# Design review: a minibinder for an Arthrobacter GH36 C-terminal domain-containing protein

Target, a GH36 C-terminal domain-containing protein from an unclassified Arthrobacter (possibly one domain of it): MDGQDSNVLAHGVVSWDRSRAIFAAAALDSHYPDPAGRLKLRGLDPDATYRVEPVFPGTTPSGLLPPAWWGQPTAAGQAIEGSALRGAVQNDVTFPGRSFHGSVLAKVGVASPRIHPDQVVLYRVTKTG

Starting binder, 63 residues: DSSRRSRAIRIIYAALKLFLKEQGVPPPDFSPDDDDDDEEAIKKLLSFFQKSSKFRVFRYFVR

Co-folded model of the target and the binder:
């Protein structure tokens, strides 16, 4: 049974009109499961389209393996290889993220990165249009 | 590692405060006084979001 053995805790704040949100996904312990777990986002408009982008105030966490939907990272305006993030922190990294239908975010979720316990990934969520 | 956990919690707290500013909501009139528990600071800020009636707040485990 694995219901209470989840390794990720999510916090979300969604604006009342559902146009903007932030979600934080924190890895909780040393027995982090394989990144097969998908992060579902609650509280969005299921009929809208949203851009979901990972954000890093400061540096990326060490050991980060981004999922493919995060897109091509850049640092200081220059494209970098995602593999360069595996062993080293980087400043000013951005990922384009991706657009999703709200129902997909709620019912299917998005692939999670691999991160170490007690690391966090933040997602800025913006209703497009 | 407790220092890693404390940093993660501070990142969450800072992001939630920045989100408040982006939404044009006045910042909360509290500072984390002598509250040494970073998780309690997050809970207070989430409660502030919820009481403002301008946000929906969610806390949940991911499988």

The site is largely a β-sheet surface. A strand near the binder's C-terminus pairs with the target from Val8 to Trp16. The binder's helix 1 lies across target Ile22, Ala24, Val120 and Leu122, with its N-terminal end by Asp118, while helix 2 meets target His11 and Val13.

Every structure and every effect on binding here comes from a computer model's assessment of the interface, and none is measured. Each step applies one or more swaps to the binder in the best design so far.

## The paired strand and helix 1

Step 1 combines R4Q and F58L, and predicted affinity falls relative to the starting design. Binder Gln4 still lies against target Asp118 and adds Gln119. On the strand, Leu58 keeps the backbone hydrogen bond to target Gly12, but settles against Gly12 and Phe23 where Phe58 covered Val14, Arg42 and Gly43. A flat ring may span that patch better, though the two swaps cannot be separated. Neither is kept.

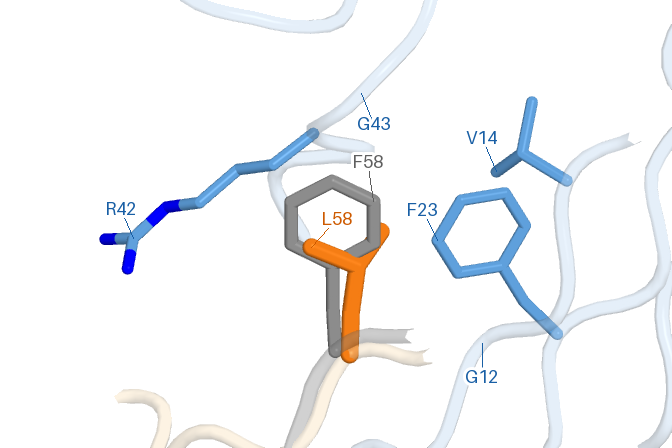
F58L beside target Gly12, Val14, Phe23, Arg42 and Gly43, with the old side chain gray, the new one orange and the target's residues blue. Dashes in these pictures mark polar contacts in a single prediction; the text goes by what most predictions agree on, which may be fewer bonds.

Step 2 is I11G, and the modelled hold on the target is looser. Ile11 in helix 1 rests on target Val120 and Leu122, whereas glycine only grazes Pro57 and Leu122. The likely cost is lost hydrophobic burial, perhaps compounded by glycine's tendency to loosen helices. Ile11 stays.

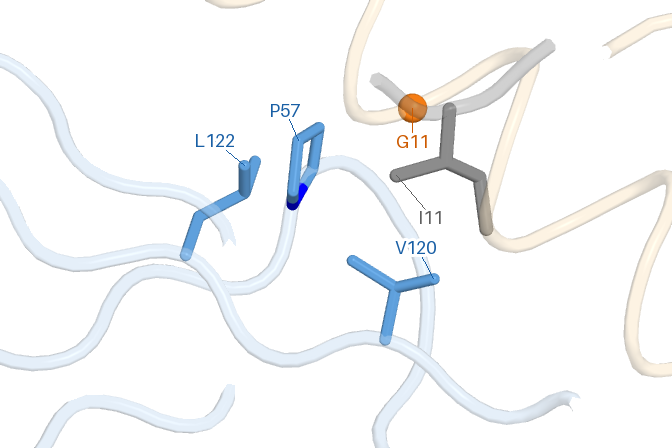
I11G with target Pro57, Val120 and Leu122.

Step 3, F61R, has essentially no predicted effect. Phe61 on the binder strand meets target Ser6, Leu9 and Leu28, and arginine retains only Leu28. Its long aliphatic stem may partly stand in for the ring. With nothing gained, the swap is not adopted.

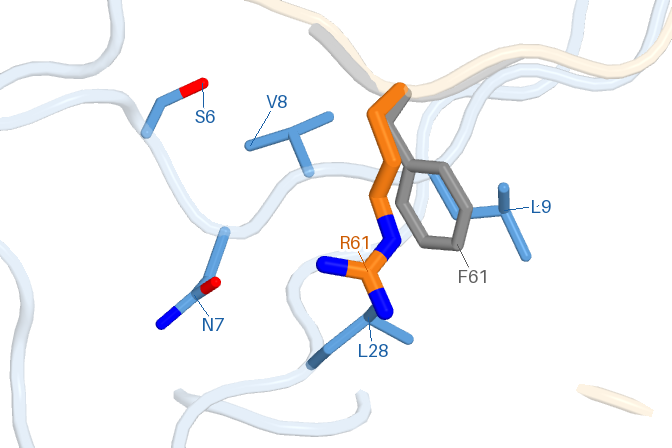
F61R with target Ser6, Asn7, Val8, Leu9 and Leu28.

Step 4, Q23N, is computed to be inconsequential for binding. Gln23 in helix 1 leans on target Arg20, while the shorter asparagine just brushes Ser15. The Arg20 contact therefore seems to contribute little. The starting design remains the best so far.

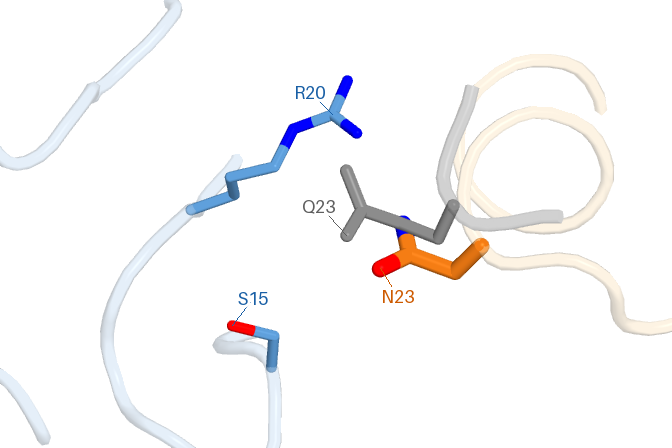
Q23N with target Ser15 and Arg20.

## The hydrophobic face and the ends of the strand

Step 5 brings I12W, F19Q, S53Y and R59S, and predicted binding trails far behind the best design so far. The model finds no reliable placement for this binder. Originally, binder Ile12 sits on target Ala24 and Val120, Phe19 on Val13, Arg20, Ala21 and Ile22, and Arg59 on Leu9 and His11, with Ser53 just within reach of Trp16. Crowding from tryptophan and a polar glutamine on the hydrophobic face are plausible causes, but neither is isolated. All four are dropped.

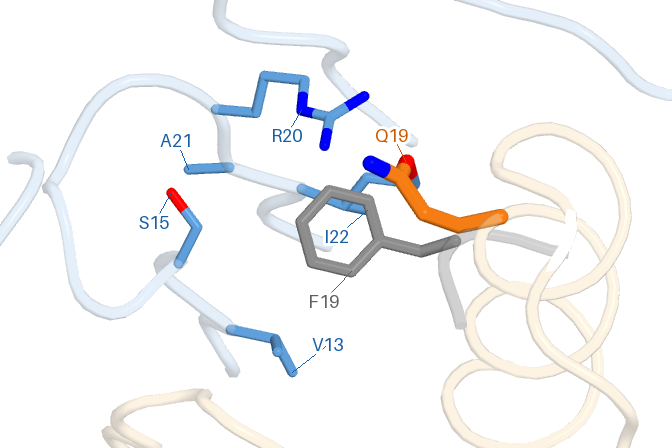
F19Q with target Val13, Ser15, Arg20, Ala21 and Ile22.

Step 6, R5D with R56I, is predicted to reduce affinity. Binder Arg5 forms a salt bridge with target Asp118, whereas Asp5 brings a like charge and makes no lasting contact. Ile56 keeps the strand pairing with target Val14 and the packing on Trp16, but loses Arg56's hydrogen bonds to the Ser15 and Trp16 backbone. It also removes a positive charge near target Arg18, a relief that apparently does not offset the losses. Both arginines stay.

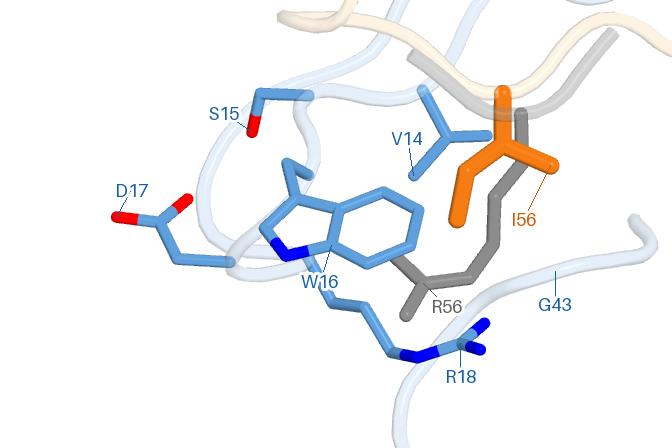
R56I with target Val14, Ser15, Trp16, Asp17, Arg18 and Gly43.

Step 7 is R63H, and computed affinity stays about level. The binder's C-terminal residue only skims target Ser6 and Gly37 in either form, and the arginine also grazes Arg38. So peripheral a position probably has little to gain or lose. The swap is not kept.

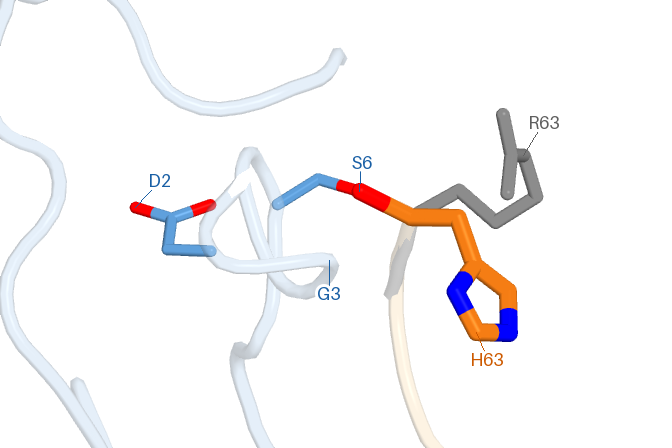
R63H with target Asp2, Gly3 and Ser6.

Step 8, I12L, gives a looser predicted hold than the best design so far. Binder Leu12 contacts target His11 in place of the Ala24 and Val120 that isoleucine covers. Further off, binder Arg5 loses its salt bridge, and Tyr60 and Val62 lose packing on target Lys40 and Leu39 respectively. The two side chains are isomers, so shape seems to matter here beyond hydrophobicity. Ile12 stays.

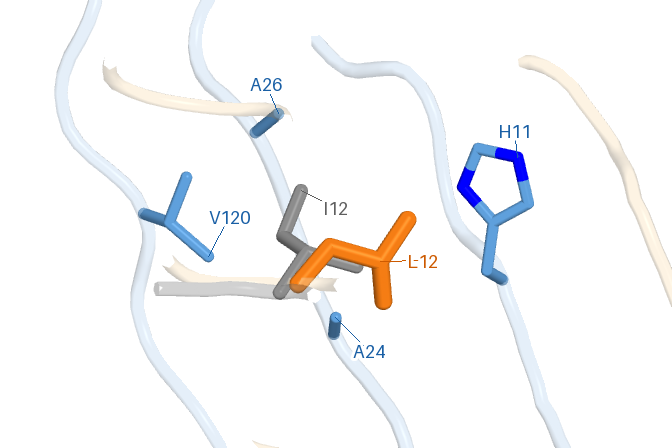
I12L with target His11, Ala24, Ala26 and Val120.

Step 9 combines D1E, A8G, K54E and V62Y, which together are strongly unfavorable in the prediction. No dependable pose emerges. Before the swaps, binder Asp1 is marginal, Ala8 sits on target Val120, Lys54 makes a backbone hydrogen bond with Trp16, and Val62 pairs with Val8 while packing on Val8 and Leu39. Tyrosine may be too large for that last spot, and glycine may weaken the helix, but the cause is unresolved. None is carried forward.

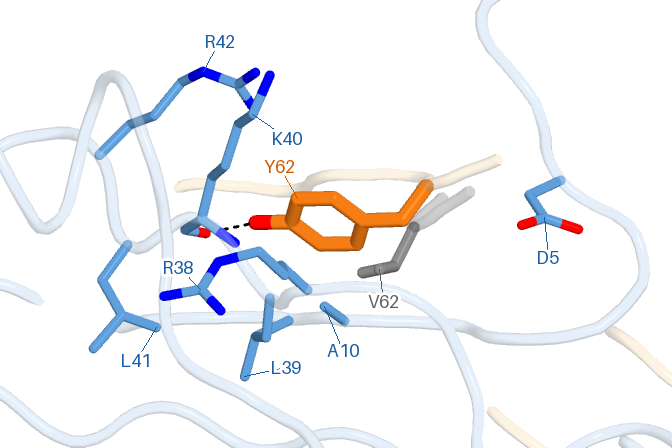
V62Y with target Asp5, Ala10, Arg38, Leu39, Lys40, Leu41 and Arg42.

## Around target His11 and Val13

Step 10 pairs L16F with R59T and is predicted to be highly beneficial for binding. Binder Leu16 hardly reaches target Val13 and Ile22, while Phe16 packs against both, as well as His11 and Ala24. On the strand, Thr59 gives up Arg59's contact with target Leu9 but hydrogen-bonds to His11. The ring appears to fill an underpacked space, and threonine offers both a hydroxyl and a β-branched shape suited to strands. The credit belongs to the pair, and this variant becomes the best design so far.

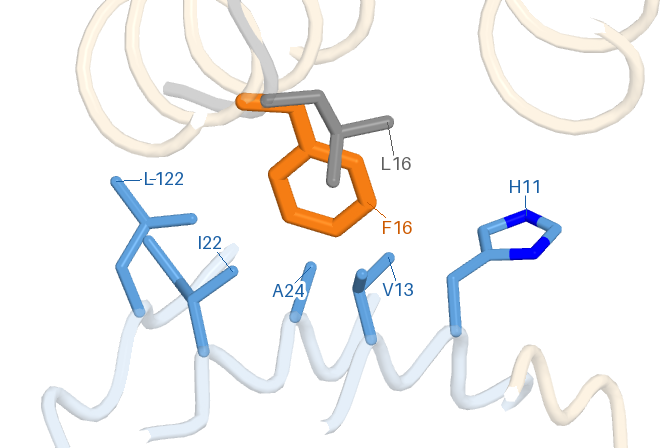
L16F with target His11, Val13, Ile22, Ala24 and Leu122.

Step 11 applies R4A and L46K, and modelled binding falls well short of the best design so far. Binder Arg4 hydrogen-bonds to the backbone of target Pro117 and packs on Asp118 and Gln119, whereas alanine merely grazes Leu28. In helix 2, Lys46 loses leucine's contact with target His11. Helix 1 also seems to reseat: binder Arg7 replaces Arg5 in the Asp118 salt bridge, and Ile12 and Phe19 leave target Val120 and Val13 respectively. Either swap could contribute, and both are dropped.

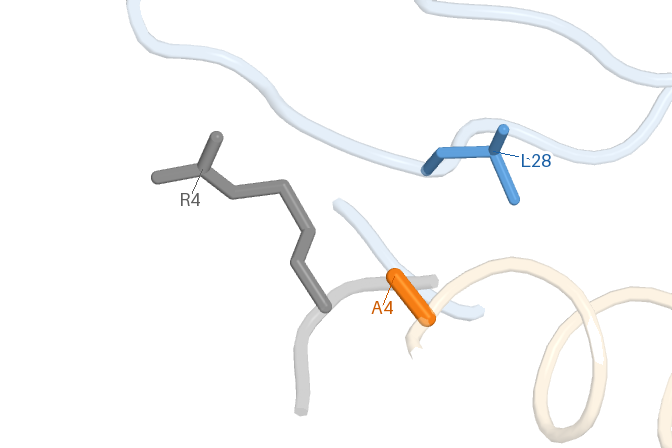
R4A with target Leu28, the old binder laid onto the new pose.

Step 12, F49L with F58N, is an affinity-reducing change in the model. Binder Leu49 still meets target Val13. Asn58 keeps the backbone bond to target Gly12 but none of the ring's packing on Val14, Arg42 and Gly43, and binder Tyr60 loses target Phe23. As in step 1, this suggests that position 58 benefits from a ring, though again a second swap is present. Neither is kept.

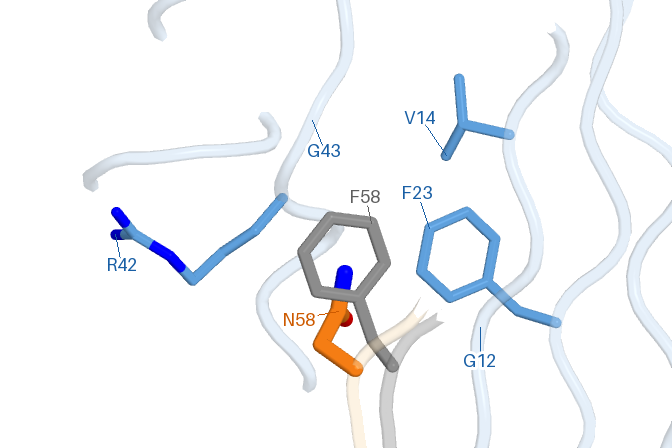
F58N with target Gly12, Val14, Phe23, Arg42 and Gly43.

Step 13 is Y13F, and predicted affinity rises. Neither residue at this helix 1 position makes steady contact with the target. Elsewhere, binder Ile42 gains packing on target His11, and Arg63 loses a backbone bond to target Gly37. Removing the hydroxyl may alter how the binder's helices sit together, but direct contacts do not explain the gain. Phe13 joins the best design so far.

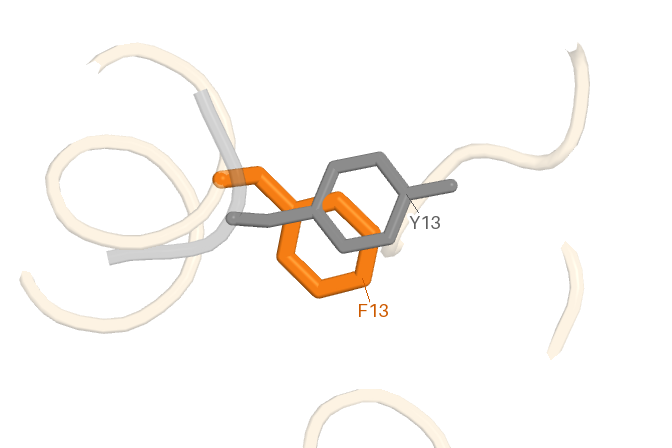
Y13F, with no target residue close enough to be drawn.

## The start of helix 1, helix 2 and the loop into the strand

Step 14 combines R4A and F61R, and the computed hold on the target is looser. Binder Ala4 keeps a contact with target Asp118 but loses the Pro117 hydrogen bond and the packing on Gln119. Arg61 retains target Leu9 and loses Leu28. Since F61R alone is neutral in step 3, R4A is the likelier cause, although the rest of the binder has changed since then. Both are dropped.

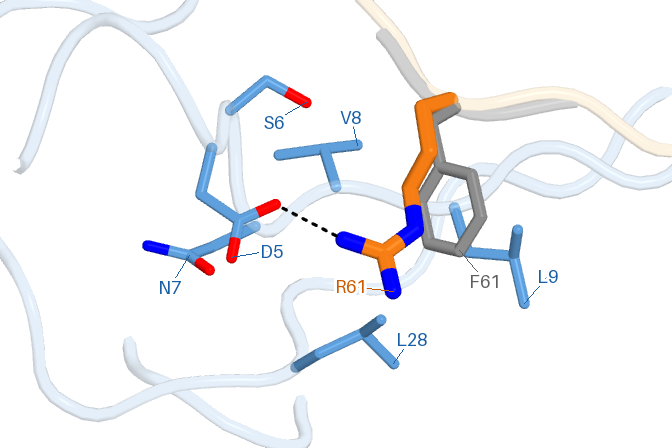
F61R with target Asp5, Ser6, Asn7, Val8, Leu9 and Leu28.

Step 15, F49M with S53M, is predicted to be strongly unfavorable. Binder Met49 still packs on target Val13, and Met53 loses only serine's faint contact with Trp16. The larger differences are remote: binder Arg4 leaves target Pro117, Asp118 and Gln119 for a salt bridge with Asp29, while binder Arg7 engages Asp118. The local contacts do not explain so large a loss, and a disturbance of the binder's own packing is one possibility. Neither swap stays.

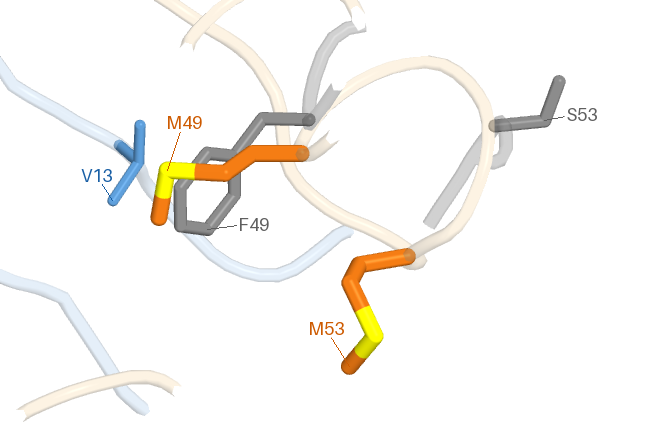
F49M and S53M with target Val13.

Step 16 brings R5K, F49W, F58T and Y60M, a set computed to be very harmful to binding. The complex has no trustworthy pose. Lysine keeps the charge that binder Arg5 offers target Asp118, and tryptophan enlarges the residue over target Val13. The strand loses both Phe58 and Tyr60, the latter packing on target Ala10, Phe23, Lys40 and Arg42 and hydrogen-bonding to the Lys40 backbone. Losing these neighboring rings is a reasonable but unproven explanation. The set is discarded.

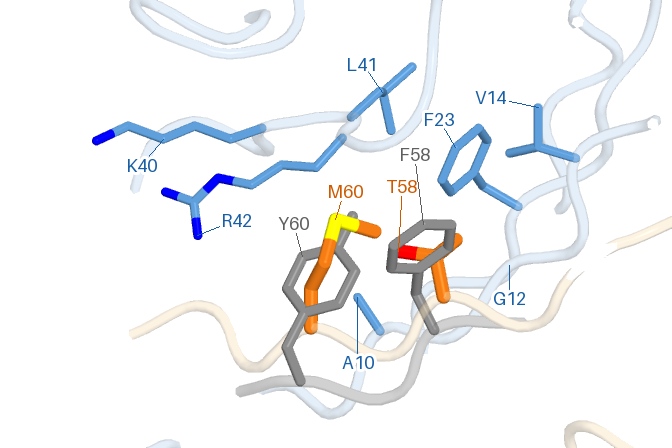
Y60M and F58T with target Ala10, Gly12, Val14, Phe23, Lys40, Leu41 and Arg42.

Step 17 is K54L, and its predicted binding lags far behind the best design so far. The backbone hydrogen bond from this binder loop to target Trp16 survives. At a distance, binder Arg4 loses target Pro117 and Gln119, and Ile11 loses Pro57. Lysine may support the loop's shape or its exposure to solvent, but the contacts at position 54 offer no explanation. Lys54 stays.

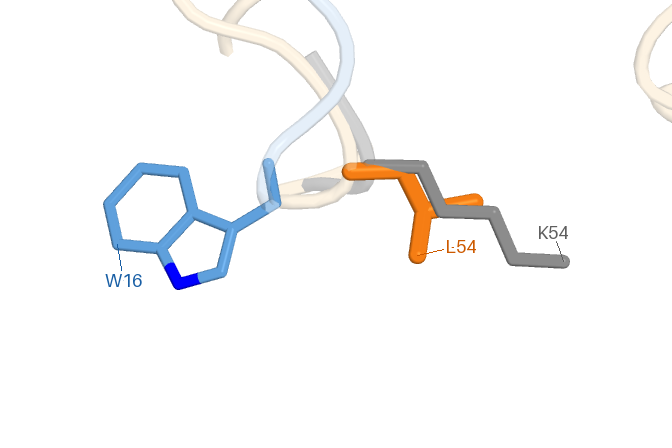
K54L with target Trp16.

## The Val120 patch and the length of the strand

Step 18 combines I11M, Q23N, F58Y and R63N, and is predicted to enhance affinity. Binder Met11 keeps the hydrophobic contact with target Val120 and Leu122, while Pro57 now meets binder Ala14 in place of residue 11. Tyr58 preserves the ring's packing on target Val14, Arg42 and Gly43. Asn23 and Asn63 touch the target only lightly, and binder Glu22 gains a hydrogen bond involving the backbone with target Arg20. The earlier neutral results at positions 23 and 63 point toward Met11 or Tyr58, without isolating either. All four enter the best design so far.

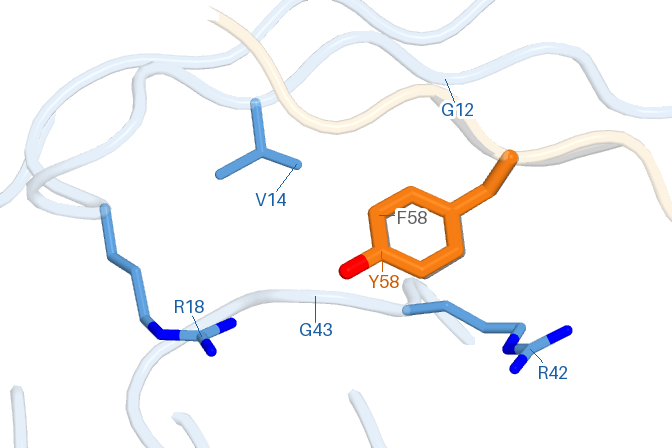
F58Y with target Gly12, Val14, Arg18, Arg42 and Gly43.

Step 19 applies M11L, K54W, R56T and V62A, and predicted affinity falls sharply. The binder shifts on the target. Its Leu11 meets target Asp118 in place of Val120 and Leu122, and Trp54 lies on Arg20 and Ile22 without the Trp16 bond. Binder Thr56 has no stable contact, and Ala62 trades pairing with target Asn7 and Val8 for a contact with Gln4. Both ends of the strand thus lose their pairing, probably the main cost, though no single swap can be blamed. None is kept.

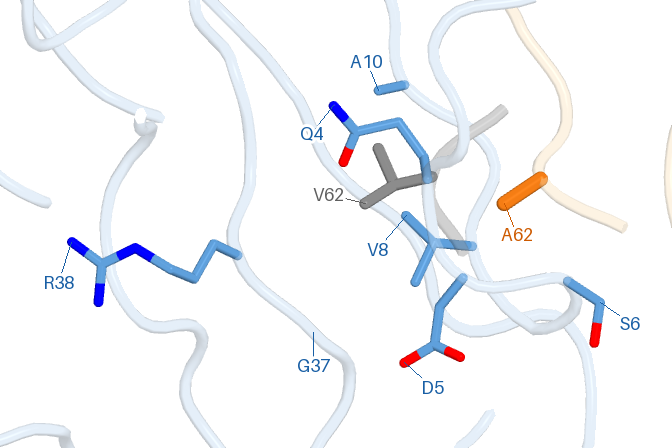
V62A with target Gln4, Asp5, Ser6, Val8, Ala10, Gly37 and Arg38.

## The complete interface

The overall best is the step 18 design, which carries I11M, Y13F, L16F, Q23N, F58Y, R59T and R63N. Its interface is modelled with confidence, and its predicted binding is far better than that of the starting design.

Final binder: DSSRRSRAIRMIFAAFKLFLKENGVPPPDFSPDDDDDDEEAIKKLLSFFQKSSKFRVYTYFVN

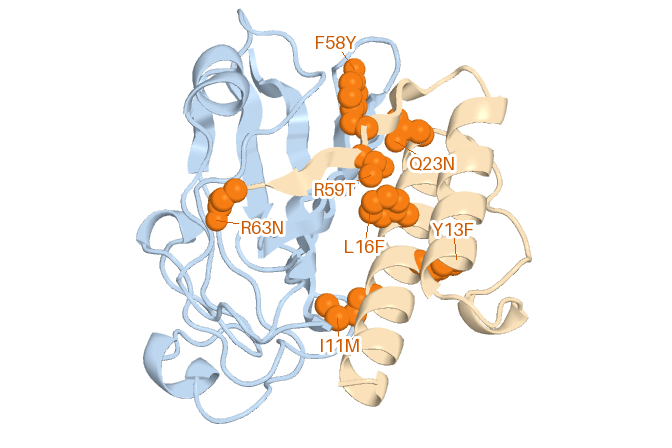
The final complex, with the target pale blue, the binder pale orange and the side chains that differ from the start as orange spheres.

The predictions favor a binder strand paired along the whole target edge from Asn7 to Trp16. The best design lines it with Arg56 for hydrogen bonds to the target backbone, aromatic rings at 58 and 60, threonine at 59 for target His11, and a compact valine at 62. Every variant that removes the ring at 58 is predicted to be weaker, though each carries other swaps.

On helix 1, they favor a well-fitted hydrophobic face over target Val13, Ile22, Ala24, Val120 and Leu122: methionine or isoleucine at binder position 11, isoleucine at 12, and phenylalanine at 16 and 19. Binder Arg4 and Arg5 appear to secure the helix end at target Pro117 and Asp118, and phenylalanine is preferred to tyrosine at 13 despite lying off the interface. Binder positions 23, 61 and 63 tolerate the swaps tried there singly.

The clearest things to avoid, on these predictions, are glycine at binder position 11, leucine at 12 and leucine at 54. Replacing binder Arg4, Leu46, Phe49 or Arg56 also looks risky, although that evidence comes only from combined swaps.